Target, thioredoxin from Paenibacillus: MAIEEQTEREWLAREKAPREAVFFFTPLCGTCKIGLRMLEIAQAAGADVPIAKININYAPELRDAWRIASVPALVLVRDGEPEQAEYAMRSVDTLYRLLQTFSSS

Starting binder, a nanobody (VHH): QVQLVETGGGLVQPGGSLRLSCTASGFTFSDYLMRWVRQAPGKGLEWLSGILPTSGFGTYADSVKGRFTISRDNAKNTLYLQMNSLQPDDTAVYFCAAILVYYDGGLPYIGEEEYWGQGTQVTVSS

The predicted pose of the binder on its target:
């Protein structure tokens, strides 16, 4: 499973899954690179939440509506609505647990 | 020489339990994420569960959530799958698989090669 980059328009127009996530980033953000690698490893271990990545510089509607304070931000989305935003990319294990808990809730 | 060997399969009645083991050699087990996958007769591969190199937790396919538990003992180089409430449609060959997780320049990566065991047969029948 790959984390595909989507534009804000593409994401807003797409039919939403019951549980999914959006990872907000900017291209020159080192902690964003680390976070993305951690999420890819969590998915390889079986975290079954679909994840899209969105460049926050080109996502003003989502940034404002979801009150995204900084990048990286992993936003857990239930039925198209944000439920939780996680800003701390602490470890593969913590992101794995976060996604697993969300998937089973 | 990399080797994964599954044991613990067999014949069990519906509602029964089995515990599968996957013993690893030839690599540093604690650096690998591990998976359980099965193949039912005439069907494709079905991913069941995965576990990170050092995690105490696993993830599960919906088909086995609540019935199967993945665990690992890195000191014994062994991966486990506890299977409870088995039903006839759980009949399959069960495989373990391993993929390296490594760090380069402070960034985590996953290896391109996935190592597989030979499989162990589980048959659920009355």
């Amino acid at each position: 499973m790959a984390i595909e980059e989507q534009t804000e328009r593409e994401w807003l127009a797409r039919e939403k899954a019951p549980r999914e996530a959006v990872f907000f980033f900017t291209p020159l953000c080192g902690t964003c690179k680390i976070g993305l690698r951690m999420l890819e490893i969590a998915q390889a271990a079986g975290a079954d939440v679909p994840i899209a990545k969105i460049n926050i510089n080109y996502a003003p509607e989502l940034r404002d509506a979801w009150r995204i304070a900084s990048v990286p931000a992993l936003v857990l989305v239930r039925d198209g609505e944000p439920e939780q935003a996680e800003y701390a990319m602490r470890s593969v294990d913590t992101l794995y647990r976060l996604l697993q808990t969300f998937s089973s809730s | 020489q990399v080797q994964l060997v599954e044991t613990g399969g067999g014949l069990v009645q519906p509602g029964g339990s089995l515990r599968l083991s996957c013993t690893a050699s030839g690599f540093t087990f604690s650096d690998y994420l591990m998976r359980w996958v099965r193949q039912a007769p005439g069907k494709g591969l079905e991913w069941l569960s995965g576990i990170l190199p050092t995690s105490g937790f696993g993830t599960y396919a919906d088909s086995v959530k609540g019935r199967f538990t993945i665990s690992r003992d890195n000191a014994k180089n062994t991966l486990y799958l506890q299977m409870n409430s088995l039903q006839p449609d759980d009949t399959a060959v069960y495989f373990c698989a391993a993929i390296l997780v490594y760090y380069d320049g402070g960034l985590p990566y996953i290896g391109e090669e996935e190592y597989w065991g030979q499989g162990t047969q589980v048959t659920v029948s009355s």

The site spans two helical stretches of the target, around I34 to A45 and V92 to Q100, and the loop beginning at G46. In the starting complex, the binder's CDR3 lies against target K33, I34, R37, M38 and I41, CDR1 meets target A44 and A45, and CDR2 reaches from target A45 and G46 to the helix bearing Y96. Numbering is sequential along each chain and follows no antibody scheme. All structures and binding effects are computed, and none is measured experimentally.

## Trial 1: L33I

The first change, L33I, alters a CDR1 leucine that rests on target A44 and A45. The variant is a far better predicted binder, and I33 is carried forward. Isoleucine touches the same two alanines, so the contacts alone do not explain the gain. Its branch close to the backbone may fit their shallow surface better or steady the loop.

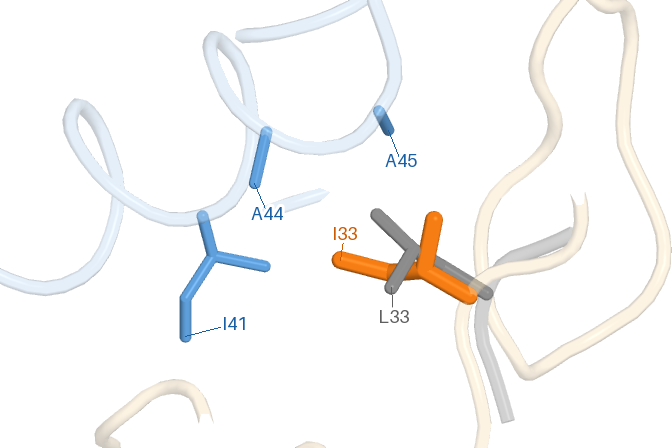
Binder change L33I beside target I41, A44 and A45, with the old side chain gray, the new one orange and target residues blue. Throughout, dashed lines are the polar contacts of just the one model drawn; some don't hold up in repeat predictions, and the text doesn't count them.

## Trial 2: G56I and P108A

G56I replaces a CDR2 glycine with no stable target contact. P108A replaces a CDR3 proline that lies against target R37 and I41 and hydrogen-bonds to R37 through its backbone. The pair ranks far lower than the best design so far.

Binder I56 finds no lasting partner, and A108 keeps only target I41. Binder L107 gains contact with target R37, while binder F57 loses target Y96. Removing the proline ring may loosen CDR3, but a disturbance of CDR2 could also contribute.

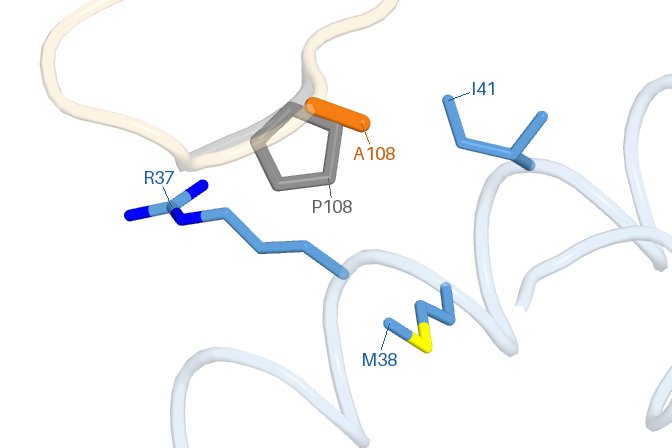
Binder change P108A with target R37, M38 and I41.

## Trial 3: G56S and G58Y

Two CDR2 glycines gain side chains in G56S and G58Y. The first has no steady partner, and the second only grazes target Y96. By the model, this variant is far less likely to bind. It has no reliable placement on the target, so new contacts cannot be read. The loop may need glycine's flexibility or lack room for a tyrosine ring.

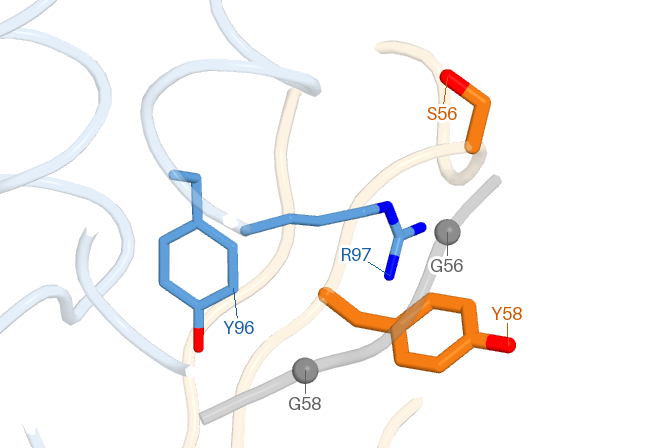
Binder changes G58Y and G56S with target Y96 and R97.

## Trial 4: G58Y and P108Y

Here G58Y, at the glycine that brushes target Y96, accompanies P108Y, at the proline that meets target R37 and I41. The combination is computed to be strongly unfavorable. No dependable complex emerges. Two large rings in place of compact residues could crowd both target helices, although their separate effects are unknown.

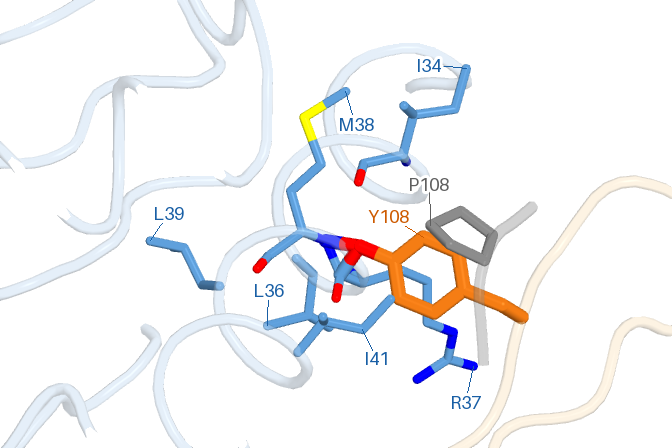
Binder change P108Y with target I34, L36, R37, M38, L39 and I41.

## Trial 5: L52G and T54S

L52G removes a CDR2 side chain nestled among target A45, V92, D93 and Y96, while T54S trims one that only skims target D93. The result is a much poorer predicted binder, and its position on the target is uncertain. Losing the leucine's nonpolar bridge between the helices is a plausible cause, though the serine may share responsibility.

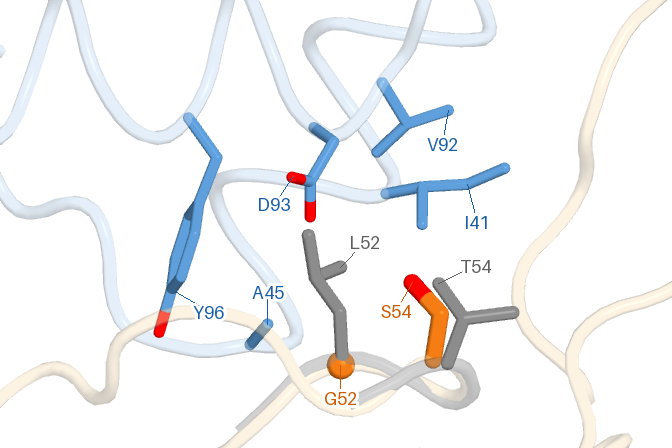
Binder changes L52G and T54S, overlaid on the earlier design's pose, with target I41, A45, V92, D93 and Y96.

## Trial 6: I51Q and P108M

I51Q makes a CDR2 residue polar where it lightly touches target A45 and Y96. P108M puts a flexible chain in place of the proline against target R37 and I41. Together they rank far below the best design so far, and the model settles on no clear binding arrangement. Glutamine may upset the nanobody's own packing, and methionine lacks the backbone restraint that proline supplies.

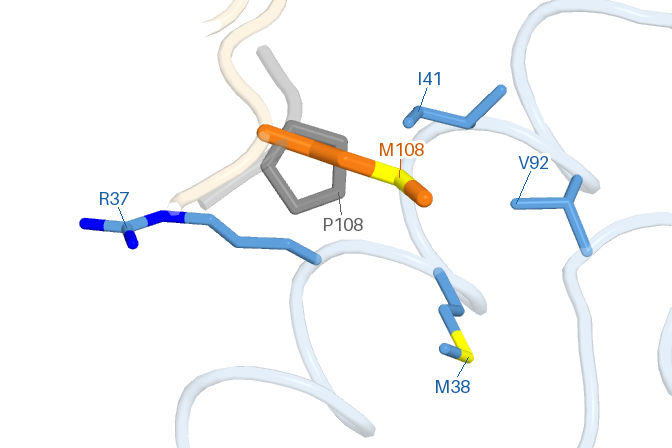
Binder change P108M with target R37, M38, I41 and V92.

## Trial 7: G50R and T59S

This trial pairs G50R with T59S in CDR2. The backbone of binder G50 hydrogen-bonds to target Y96. Binder T59 bonds to target Y96 and the backbone of A45 and G46, and sits against G46, Y96 and Q100. The changes are predicted to weaken binding greatly, leaving no trustworthy bound structure. Arginine may be too large for this close approach, while serine gives up a methyl group that could aid packing.

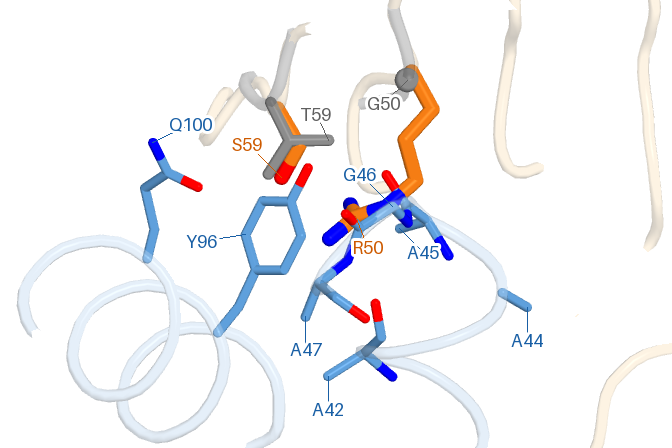
Binder changes T59S and G50R, overlaid on the earlier design's pose, with target A45, G46, Y96, Q100 and nearby residues.

## Trial 8: G58S and V101I

G58S adds a small polar side chain at the edge of target Y96, and V101I enlarges a CDR3 valine that leans on target I41. The variant ranks far lower and cannot be placed with confidence. Both additions are modest, which suggests that at least one of these positions has tight limits on space or backbone shape.

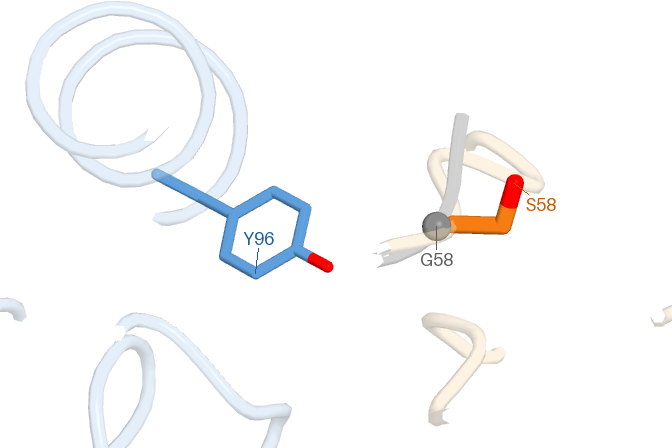
Binder change G58S beside target Y96.

## Trial 9: I110E

The single change I110E puts an acidic residue where a CDR3 isoleucine covers target I41 and A44. The model finds this design much less likely to bind and gives no reliable contacts for it. The likely reason is that a carboxylate is costly to remove from water, and neither of these nonpolar target side chains can compensate with a charge or hydrogen bond.

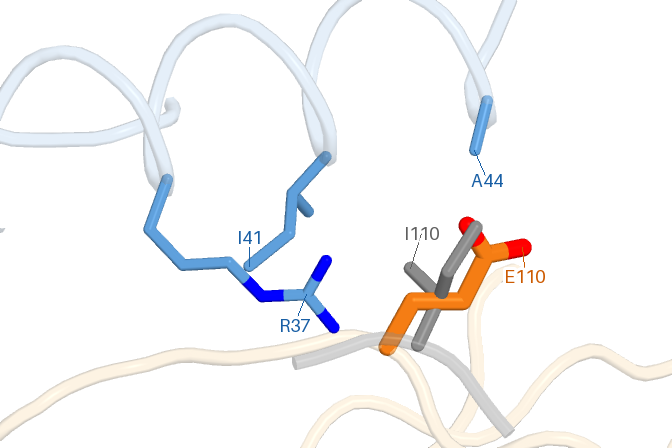
Binder change I110E with target R37, I41 and A44.

## Trial 10: F57W and G58I

F57W enlarges the CDR2 ring that lies along target Y96, R97 and Q100. G58I adds a branched side chain next door, where glycine just reaches target Y96. This is a far poorer predicted binder, with no well-defined complex. The added bulk may keep CDR2 from lying flat on the helix, but the trial does not separate the two changes.

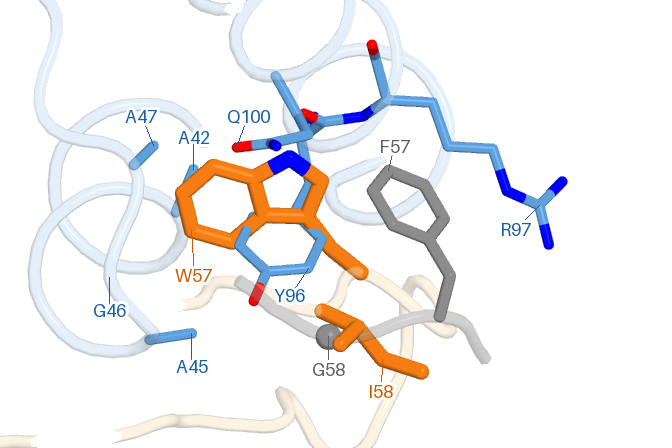
Binder changes F57W and G58I, overlaid on the earlier design's pose, with target Y96, R97, Q100 and nearby residues.

## Trial 11: R35P

R35P replaces the CDR1 arginine that hydrogen-bonds to the backbone of target A44. The change is computed to be highly unfavorable, and the bound orientation is unresolved. Proline cannot donate that hydrogen bond and may also distort the nanobody strand, so the cost could arise at the interface, in the fold, or both.

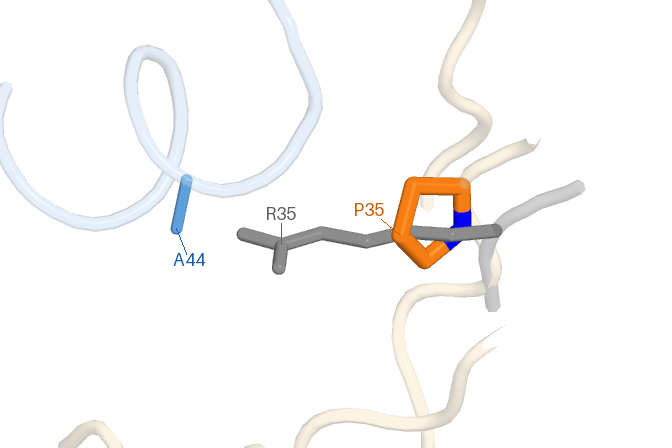
Binder change R35P beside target A44.

## Trial 12: L107I and I110L

L107I and I110L exchange isomers within CDR3. Binder L107 contacts target K33 and I34, and binder I110 contacts target I41 and A44. The variant ranks higher and becomes the best design so far, with both changes carried forward.

Binder I107 now meets target I34 and R37, while binder L110 keeps target I41 and A44. Size and nonpolar character are preserved, so the altered branching probably improves the fit along the helix. Either change, or both, could be responsible.

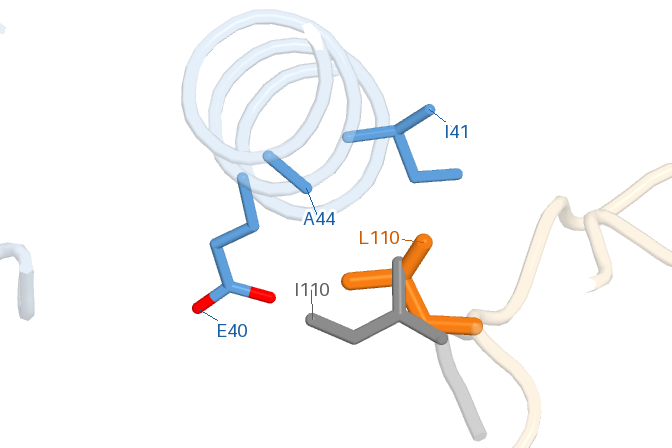
Binder change I110L with target E40, I41 and A44.

## Trial 13: L110P

L110P substitutes proline for the newly placed leucine over target I41 and A44. Binding is predicted to weaken. Binder P110 still touches target I41 but no longer reaches A44. Its short ring probably covers less of this nonpolar patch and may also constrain CDR3 differently.

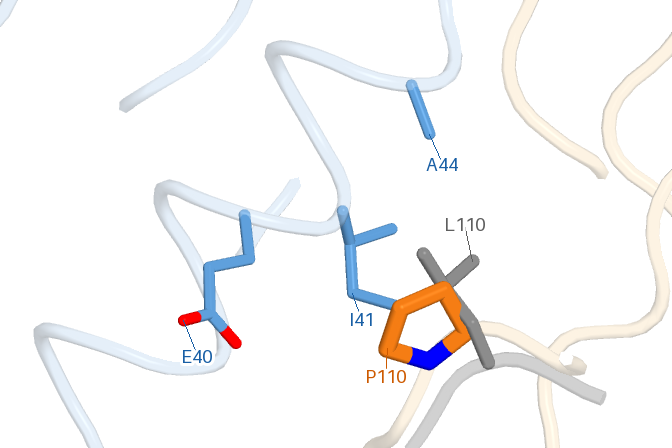
Binder change L110P with target E40, I41 and A44.

## Trial 14: R35L and L110Y

R35L replaces the arginine bonded to the backbone of target A44, and L110Y replaces the leucine resting on target I41 and A44. By the model, the resulting design is far less likely to bind. Its contacts cannot be assigned reliably. A leucine side chain cannot supply the arginine's hydrogen bond, and tyrosine may be too bulky for the patch, so either could disturb the fit around target A44.

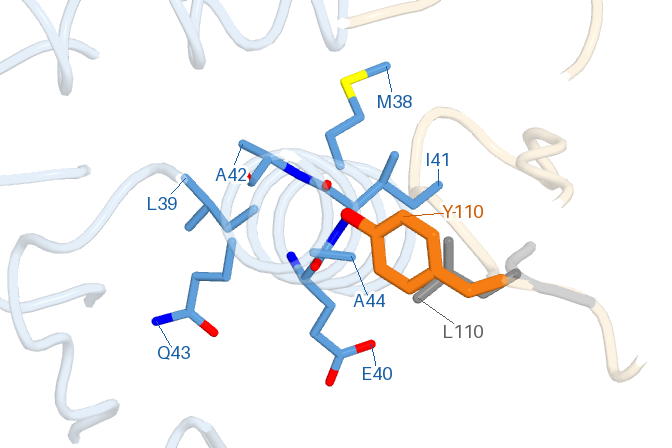
Binder change L110Y, overlaid on the earlier design's pose, with target residues M38 through A44.

## Trial 15: L52F

L52F introduces an aromatic ring where the CDR2 leucine sits among target A45, V92, D93 and Y96. It ranks far below the best design so far and yields no convincing complex. Phenylalanine is also nonpolar, so size or shape is the likely difficulty. Together with the paired glycine change in trial 5, this suggests a space suited to a medium aliphatic side chain.

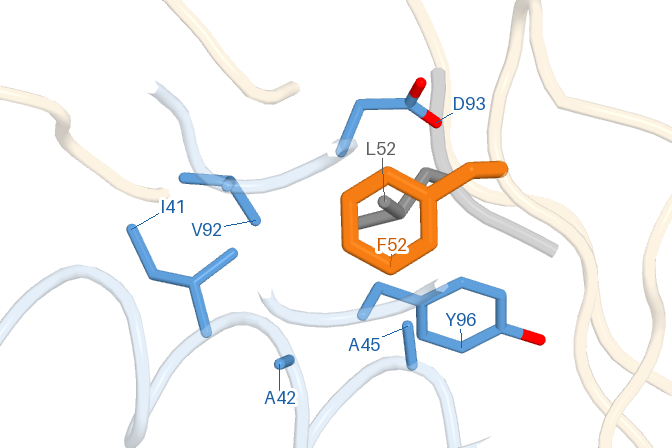
Binder change L52F with target I41, A42, A45, V92, D93 and Y96.

## Trial 16: G56D and T59H

G56D adds an acid at a CDR2 position with no lasting target contact. T59H replaces the threonine that hydrogen-bonds to target A45, G46 and Y96 and also touches Q100. The pair makes a better predicted binder, and both changes are kept.

Binder H59 hydrogen-bonds to the backbone of target G46 and Y96 and lies against G46, A47, Y96, L99 and Q100. Its ring appears to span the gap between loop and helix more fully. Binder D56 only grazes target R97, though their opposite charges may help. Neither change is tested alone.

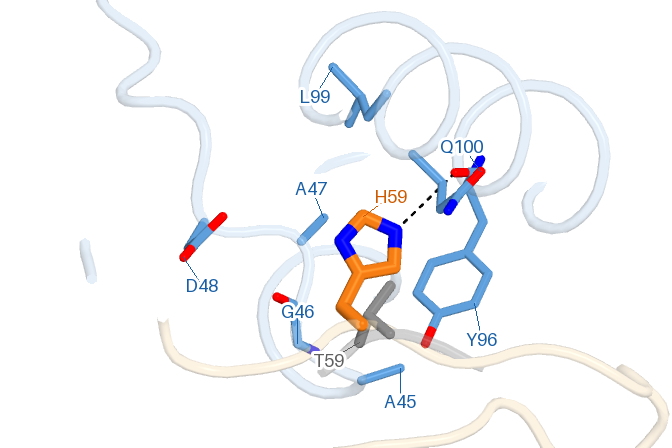
Binder change T59H with target A45, G46, A47, D48, Y96, L99 and Q100.

## Trial 17: G58K

G58K places a long, positively charged side chain at the glycine that now brushes target Y96 and Q100. The change is predicted to weaken binding sharply.

The backbone of binder K58 hydrogen-bonds to target Q100. Neighboring H59 gains packing and a hydrogen bond with target D48, but loses its bond to the backbone of target Y96 and its contact with L99. Lysine thus seems to shift the histidine away from the helix, at a cost the new bonds do not repay.

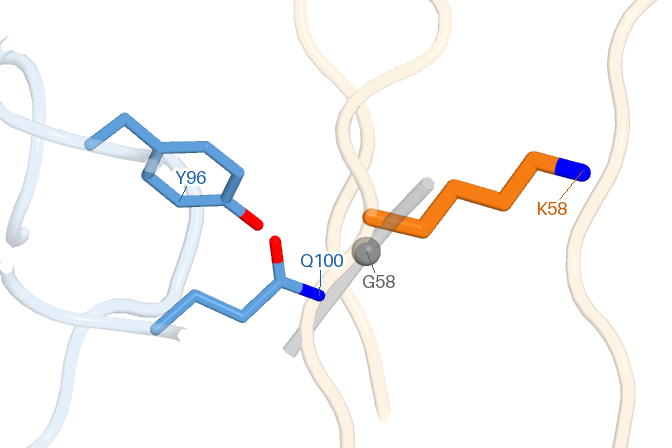
Binder change G58K with target Y96 and Q100.

## The best design and what the target favors

The best design overall comes from trial 16 and carries L33I, G56D, T59H, L107I and I110L. It ranks far higher than the start, and its interface is predicted with confidence.

Final binder: QVQLVETGGGLVQPGGSLRLSCTASGFTFSDYIMRWVRQAPGKGLEWLSGILPTSDFGHYADSVKGRFTISRDNAKNTLYLQMNSLQPDDTAVYFCAAILVYYDGGIPYLGEEEYWGQGTQVTVSS

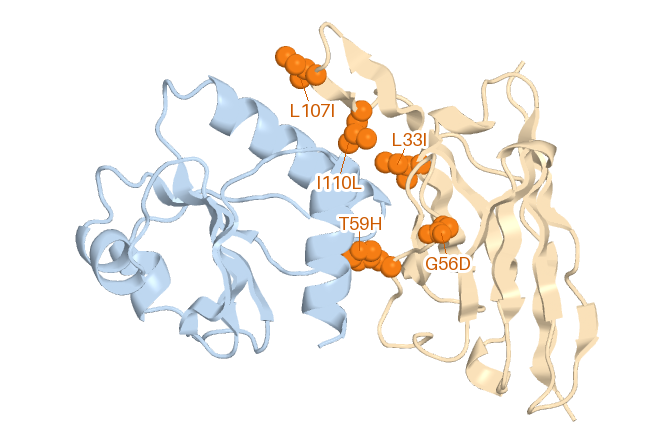
The whole final complex, with the target pale blue, the binder pale orange and side chains that differ from the start as orange spheres.

Along the target helix from I34 to A45, the predictions favor closely fitted aliphatic side chains. Isoleucine at binder position 33, over target A44 and A45, is the one gain traced to a single change. In CDR3, binder I107 meets target I34, binder V101, P108 and L110 surround target I41, and binder Y109 rests on target R37. Position 110 suits leucine or isoleucine and fares worse with glutamate or proline. Proline appears preferable at binder position 108, where it also reaches target V92, although all its replacements come paired with other changes.

Around target Y96 and the G46 loop, the predictions favor a binder with leucine at 52, phenylalanine at 57 and histidine at 59, the last accompanied by aspartate at 56. Framework W47, never varied, also touches target G46. Polar anchoring comes from binder R35 and H59 bonding to the target backbone, and from the backbone of binder G50 bonding to target Y96.

The predictions argue against an aromatic ring at binder position 52, against losing R35 and, more tentatively, against bulk at 50. They also favor keeping glycine at 58: despite its slight contact with the target, every variant with a side chain there ranks far lower.